# Tuning a minibinder against a Cyclobacteriaceae protein

We start with a 74-residue minibinder that rests its first and third helices, and the loop after them, against a nucleotidyltransferase substrate binding protein-like target from Cyclobacteriaceae. Every structure and binding effect here, however reasonable it looks, is computed rather than measured.

The target: MKSMPPSCEDCFQEFKIALEDLQIFVKQARLRELSESRKRELIANFEVAHELALKVIKSYLKRCGKGPFTGSRDLTVEAFHADLIDDGKAWLDMVIDRIQYNPIYELDKQLEFFENIVKKYTRLLDRFEETMEKILA

The starting binder: SAAERRRRFKAVAIRAHPMVVKALLTPGSTLAEIYRRVDEIADNSGLPPEDIAQVKRDMYAVARKFLWDDDDDQ

Structure prediction before any mutation:
């Protein structure tokens, strides 16, 4: 028997937990400079939260008869067209930053990515959470 | 030596990763095309077989984060 895929609502509950964890790191980053290890943890938490946001979006849009989707970029474009996210450019930048991020081999993009998460991306995830809360209510 | 083996591994990974990134940023790229290019770099690297396999696993995993086959998603 093939297991059932998680529902949109199940993905959304996981997303809310991941977003809460990310917010703890972002709050710490606003109070004082984090170690390099803590910055990497913050980025990792953002990646989990963003991945879950995309799963919520994909599950919801499939429920609406949309798809198939070939990747994170076209899913993000469709989310913007469906009014699930505002600032589609910044959401595409999340994908681009994650594609370019290399925690093992190269550090140059880590600082910009970290700053974008703290100053901009987490607020956009907060707004997505509010939007989906209303939609799924 | 272990240190030299790690240096050689990293050198290959540093060459392969930017190619994967460029492909992911290019509209119309497919997993099959990315895998083929990764295989070409890894197979011609001169690394030990275990390290060749690890480069492939690492780069495939990067690509699969952002490009998806069909409707058979996670």
């Amino acid at each position: 028997m093939k297991s059932m895929p998680p529902s949109c609502e199940d993905c959304f509950q996981e997303f809310k937990i991941a977003l809460e964890d990310l917010q703890i790191f972002v709050k710490q980053a606003r109070l004082r400079e984090l170690s390099e290890s803590r910055k990497r943890e913050l980025i990792a938490n953002f990646e989990v939260a963003h991945e879950l946001a995309l799963k919520v979006i994909k599950s919801y849009l499939k429920r609406c008869g949309k798809g198939p989707f070939t990747g994170s970029r076209d899913l993000t474009v469709e989310a913007f067209h469906a009014d699930l996210i505002d600032d589609g450019k910044a959401w595409l930048d999340m994908v681009i930053d994650r594609i370019q991020y290399n925690p093992i081999y190269e550090l140059d993009k880590q600082l910009e990515f970290f700053e974008n998460i703290v100053k901009k991306y987490t607020r956009l995830l907060d707004r997505f959470e509010e939007t989906m809360e209303k939609i799924l209510a | 030596s272990a240190a030299e083996r790690r240096r050689r591994f990293k050198a290959v990974a540093i060459r392969a990763h930017p190619m994967v990134v460029k492909a992911l940023l290019t509209p119309g790229s497919t997993l099959a095309e990315i895998y083929r290019r990764v295989d070409e770099i890894a197979d011609n690297s001169g690394l030990p077989p275990e390290d060749i396999a690890q480069v492939k696993r690492d780069m495939y995993a990067v690509a699969r984060k952002f490009l998806w086959d069909d409707d058979d998603d996670q």

On the binder's first helix, Phe9 and Ala13 touch the target's Tyr105, His17 hydrogen-bonds to its Asn102, and Val21, Leu24 and Leu25 gather around its Ile99. From the third helix, Asp58 and Met59 also meet Tyr105, while Phe66 lies against the target's Arg98 and Ile99. Binder Trp68 covers the target loop from Phe69 to Gly71. Each trial makes one mutation in the working design, the best so far.

## Valine 21 to leucine

Changing valine 21 to leucine is predicted to be neutral. Both residues lean from the first helix onto the target's Ile99 and Gln100. Small contacts shift elsewhere, but the extra carbon finds no new partner, and valine stays.

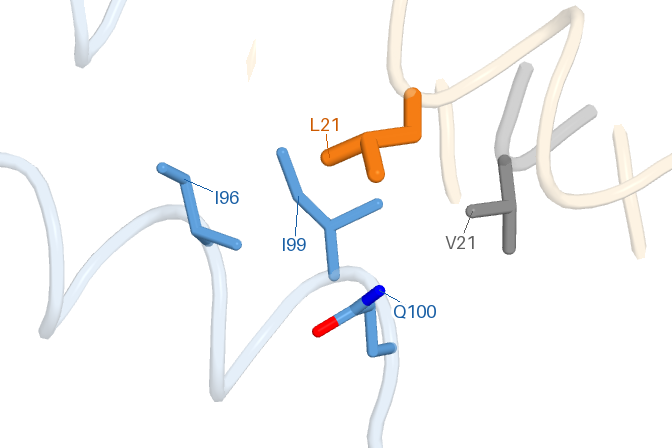
Valine 21 to leucine beside Ile96, Ile99 and Gln100, with the old side chain gray, the new one orange and target residues blue. These views use one predicted model apiece and draw its polar contacts as dashes; the description keeps to bonds found in a majority of the models.

## Leucine 24 to tyrosine

Leucine 24 to tyrosine comes out behind in the prediction. Leucine simply touches the target's Ile99; tyrosine also reaches Val95 and hydrogen-bonds to Ser72 and the Arg73 backbone. But binder Val21 loses Gln100 and Leu25 loses Ile99, so the ring may be displacing its neighbours.

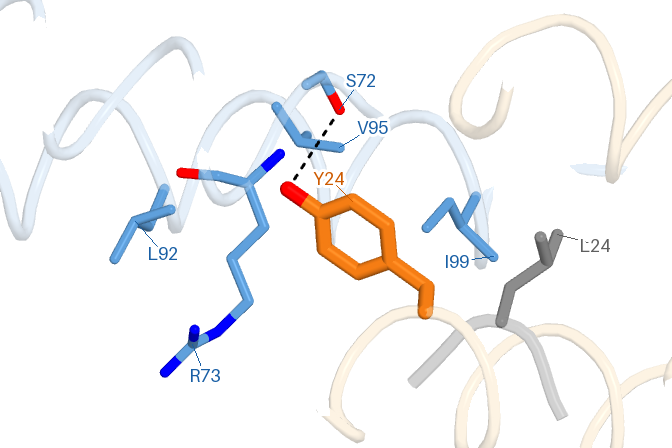
Leucine 24 to tyrosine, with target Ser72, Arg73, Val95 and Ile99.

## Phenylalanine 66 to tyrosine

Phenylalanine 66 to tyrosine is predicted to be harmless. The ring still sits against the target's Arg98 and Ile99, and the backbone still bonds to Ser72. A new hydrogen bond to the Arg98 backbone brings no clear gain, so the working design stands.

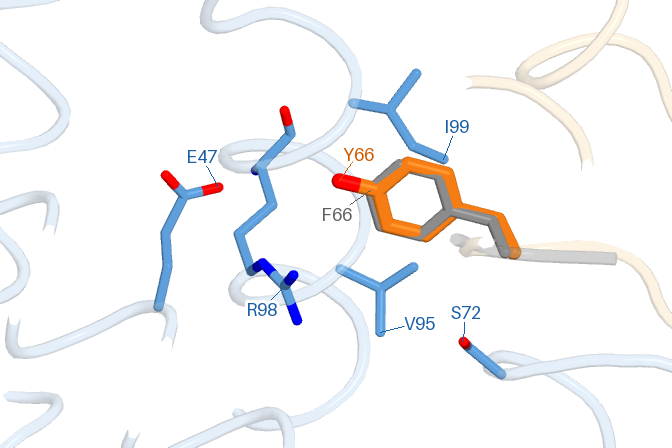
Phenylalanine 66 to tyrosine, with target Ser72, Arg98 and Ile99.

## Valine 62 to lysine

With valine 62 to lysine, the design is predicted to bind better. This third-helix valine has no lasting contact, whereas lysine stretches along the target's Ile99 and hydrogen-bonds to the backbone of Ile99 and Tyr101. Its amine probably satisfies exposed carbonyls where the target's helix ends. Although binder Asp58 and Met59 let go of Tyr105, Ile14 picks it up. Lys62 joins the working design.

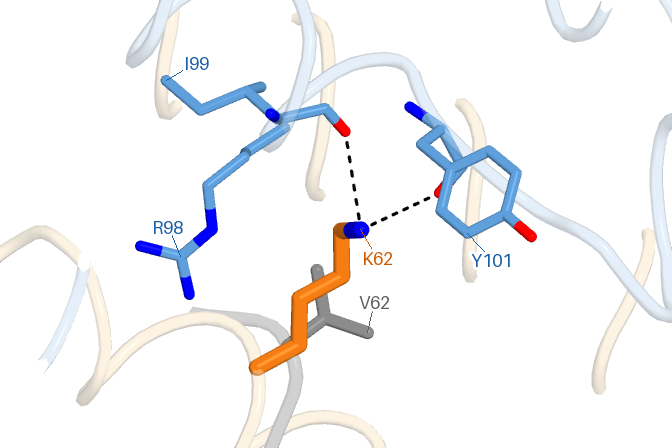
Valine 62 to lysine, with target Arg98, Ile99 and Tyr101.

## Alanine 11 to arginine

Alanine 11 to arginine makes no real difference to the prediction. Neither side chain holds a contact with the target from this first-helix position. Binder His17 loses its hydrogen bond to Asn102 without evident cost. We keep alanine.

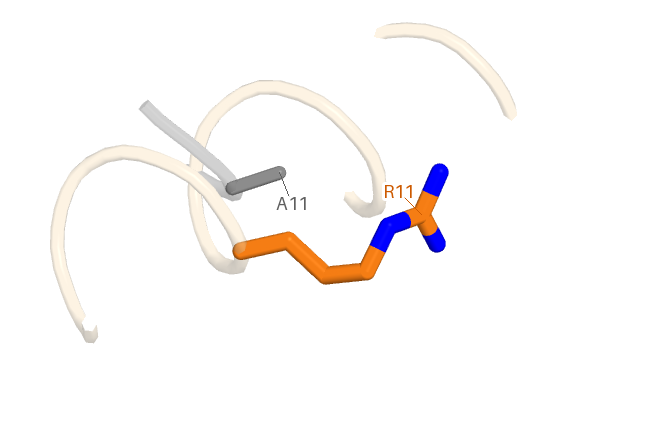
Alanine 11 to arginine, with no target residue near enough to draw.

## Leucine 25 to alanine

Trimming leucine 25 to alanine is predicted to be harmful. Leucine reaches from the first helix to the target's Ile96 and Ile99, and a methyl group falls short of both. The likely cost is leaving that greasy patch uncovered.

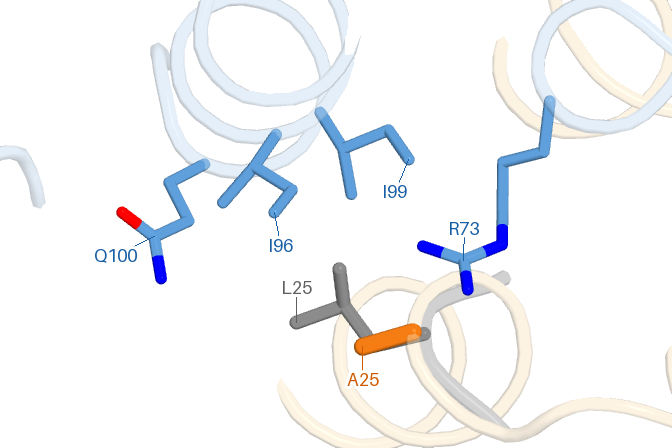
Leucine 25 to alanine, with target Ile96 and Ile99.

## Leucine 67 to arginine

Leucine 67 to arginine comes out level in the prediction. Either residue only grazes the target's Thr70 and Gly71 from the binder's loop, so the new charge apparently has little to act on. Leucine remains.

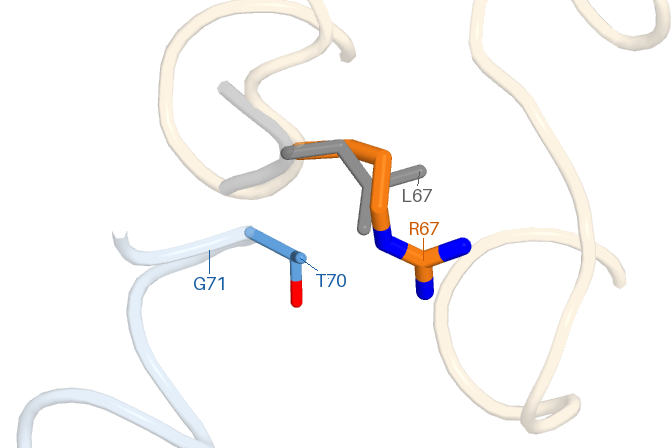
Leucine 67 to arginine, with target Thr70 and Gly71.

## Tryptophan 68 to phenylalanine

The predicted effect of tryptophan 68 to phenylalanine is neutral. The smaller ring gives up the target's Ser72 but still covers Lys58, Phe69, Thr70, Gly71 and Leu75, and the backbone bond to Thr70 survives. One ring seems sufficient, though the working design retains tryptophan.

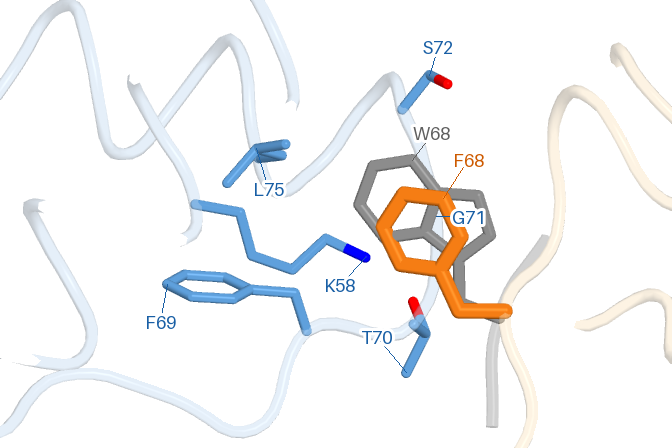
Tryptophan 68 to phenylalanine, with target Lys58, Phe69, Thr70, Gly71 and Leu75.

## Phenylalanine 66 to isoleucine

Phenylalanine 66 to isoleucine is predicted to be strongly deleterious. Phenylalanine nestles against the target's Val95, Arg98 and Ile99; with isoleucine, the binder cannot be placed reliably, so there are no new contacts to read. Perhaps a branched chain cannot fit where a flat ring does.

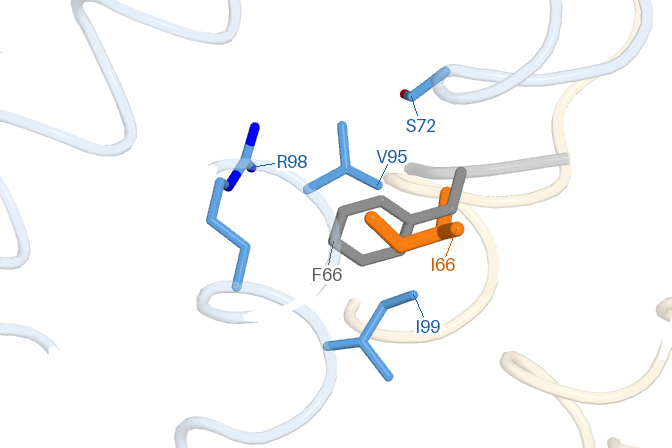
Phenylalanine 66 to isoleucine, with target Ser72, Val95, Arg98 and Ile99.

## Tryptophan 68 to valine

Mutating tryptophan 68 to valine leaves the design predicted to bind worse. The broad contact with the target's loop shrinks to a brush with Lys58 and Thr70, and the backbone bond disappears. Since phenylalanine is tolerated, valine probably lacks the surface to hold this loop down.

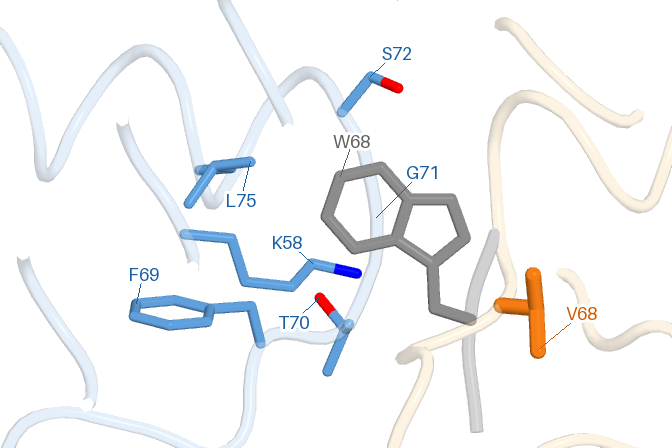
Tryptophan 68 to valine, with target Lys58, Thr70 and Leu75.

## Lysine 10 to isoleucine

Lysine 10 to isoleucine is predicted to be harmless, though no help. Lysine just skims the target's Ile104 and Tyr105, and isoleucine makes no persistent contact. There seems little to lose at this edge, and lysine stays.

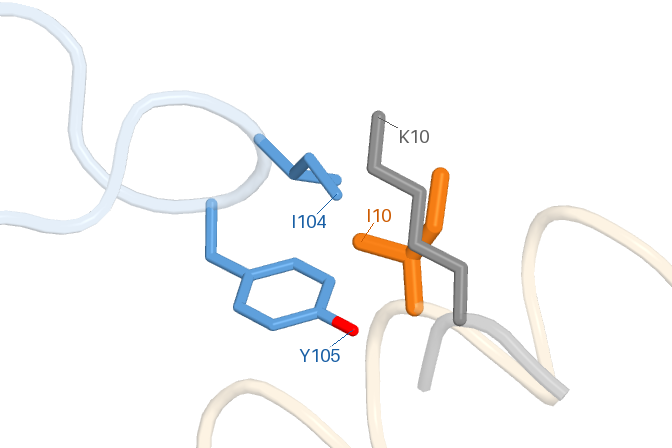
Lysine 10 to isoleucine, with target Ile104 and Tyr105.

## Histidine 17 to valine

Histidine 17 to valine comes out far behind in the prediction. Histidine touches and hydrogen-bonds to the target's Asn102, while valine settles on Ile99 and Gln100. Contacts change all along the first helix, suggesting that the polar ring helps set its position.

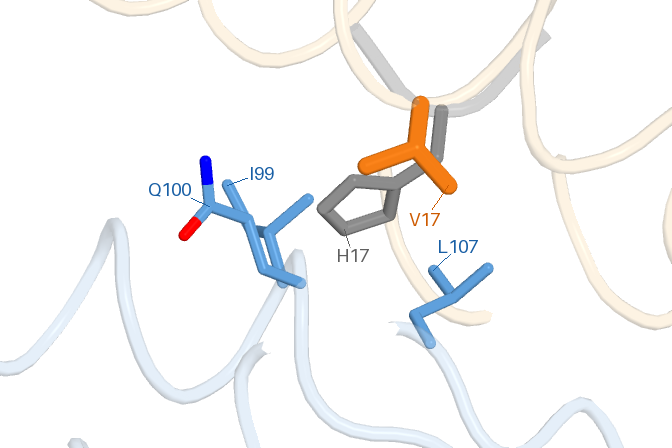
Histidine 17 to valine, with target Ile99 and Gln100 and the old binder laid onto the new pose.

## Leucine 24 to phenylalanine

Leucine 24 to phenylalanine is predicted to bind much worse. Beyond the target's Ile99, the ring touches Ser72, Arg73, Val95 and Ile96. Yet binder Leu25 loses Ile99, His17 its bond to Asn102, and Ile14 its hold on Tyr105. As with tyrosine, the bulk probably unseats the helix; tyrosine's hydrogen bonds may soften the penalty.

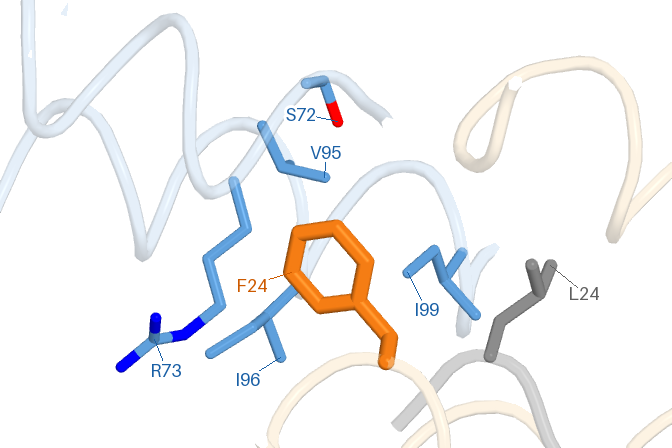
Leucine 24 to phenylalanine, with target Ser72, Arg73, Val95, Ile96 and Ile99.

## Phenylalanine 66 to histidine

Phenylalanine 66 to histidine is predicted to be beneficial. Histidine gives up the target's Val95 but preserves the contacts with Arg98 and Ile99, and adds a side-chain hydrogen bond to Ser72 beside the backbone one. It plausibly offers the flat shape that isoleucine lacks, plus a well-placed polar atom. We carry His66 forward.

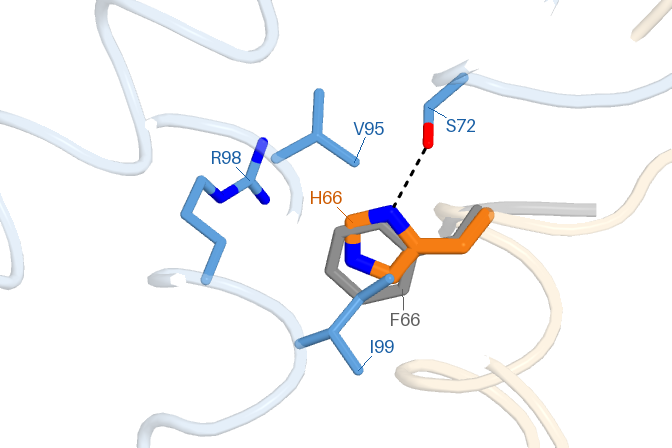
Phenylalanine 66 to histidine, with target Ser72, Val95, Arg98 and Ile99.

## Histidine 17 to isoleucine

Histidine 17 to isoleucine is predicted to be very harmful. In the working design, this histidine now hydrogen-bonds to the target's Tyr101 backbone and rests on Asn102. Isoleucine does neither, touching Gln100 and Tyr105 instead. Nonpolar contact seems a poor substitute at this polar loop.

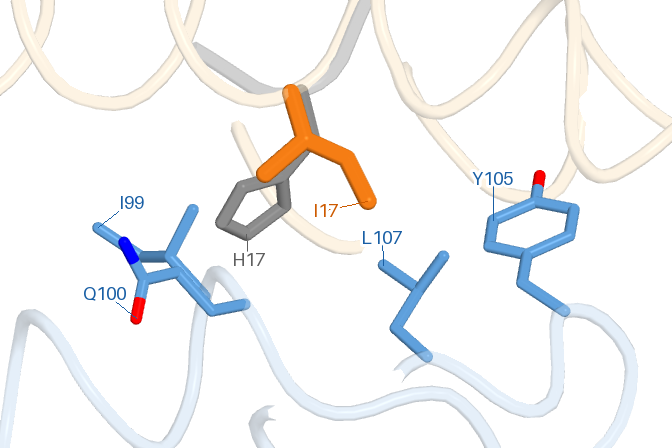
Histidine 17 to isoleucine, with target Gln100 and Tyr105 and the old binder laid onto the new pose.

## Histidine 17 to methionine

For histidine 17 to methionine, the prediction is much worse binding. Methionine abandons the target's Tyr101 and Asn102 for Ile99 and Gln100. Because it is flexible and unbranched, branching alone is unlikely to explain the valine and isoleucine results. All three lack histidine's ring and hydrogen-bonding nitrogens.

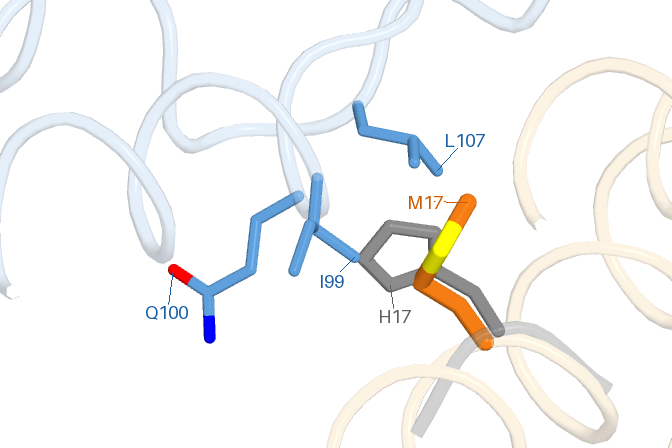
Histidine 17 to methionine, with target Ile99 and Gln100 and the old binder laid onto the new pose.

## Leucine 25 to aspartate

Leucine 25 to aspartate is predicted to be deleterious. It trades contact with the target's Ile99 for a salt bridge to Arg73. Taken with alanine, this suggests that hydrophobic cover is worth more here than a charge pair.

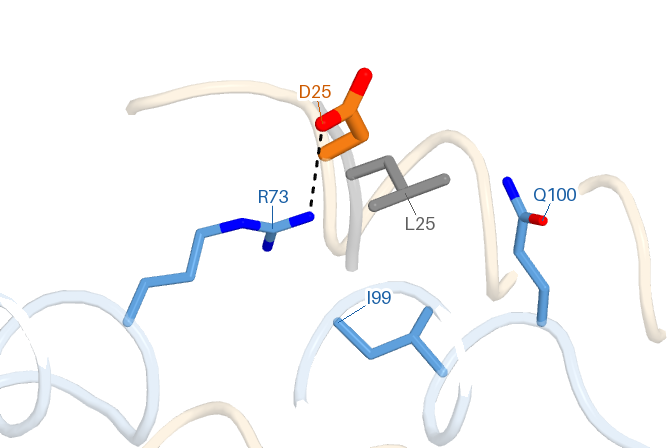
Leucine 25 to aspartate, with target Arg73 and Ile99.

## Isoleucine 14 to methionine

Isoleucine 14 to methionine comes out ahead in the prediction. Isoleucine touches the target's Ile104 and Tyr105, methionine only Tyr105, but binder His17 now rests on that tyrosine and hydrogen-bonds to it. The flexible chain may let the first helix settle more snugly. Met14 enters the working design.

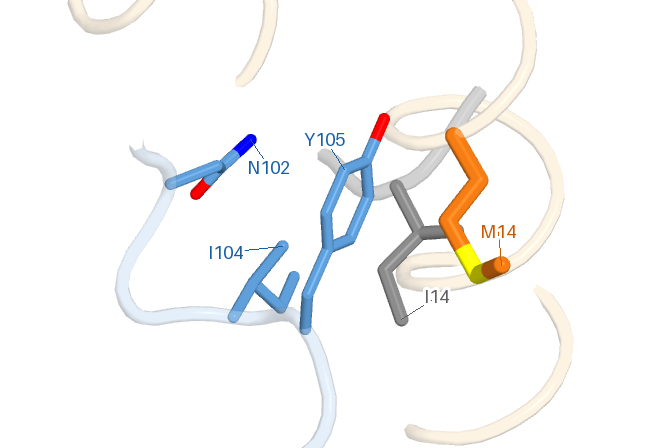
Isoleucine 14 to methionine, with target Asn102, Ile104 and Tyr105.

## The resulting design

The best design overall combines valine 62 to lysine, phenylalanine 66 to histidine and isoleucine 14 to methionine. It is predicted to bind far better than the start, with a confidently modelled interface.

Its sequence: SAAERRRRFKAVAMRAHPMVVKALLTPGSTLAEIYRRVDEIADNSGLPPEDIAQVKRDMYAKARKHLWDDDDDQ

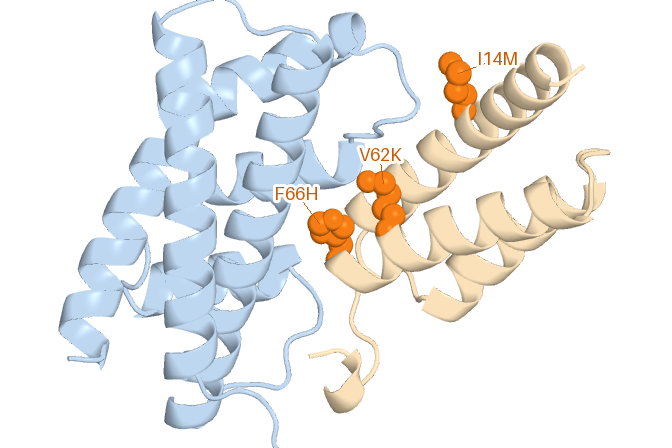
The final complex, with the target pale blue, the binder pale orange and the side chains changed from the start as orange spheres.

## What this target wants

Around the target's Ile99, the predictions favor aliphatic side chains: valine or leucine at binder position 21, and leucine at 24 and 25. They disfavor aromatic bulk at 24, even when it adds contacts, and alanine or aspartate at 25.

Beside that patch, they favor well-placed polar groups: lysine at 62 for the target's backbone from Arg98 to Tyr101, and histidine at 17 for Asn102 and Tyr105, with methionine at 14 alongside. Nonpolar replacements at 17 are heavily penalized.

Finally, they favor rings at binder positions 66 and 68: histidine against the target's Ser72, Arg98 and Ile99, and tryptophan or phenylalanine over its Phe69 to Gly71 loop. Positions 10, 11 and 67 appear forgiving, but the predictions argue against trading either ring for a branched aliphatic side chain.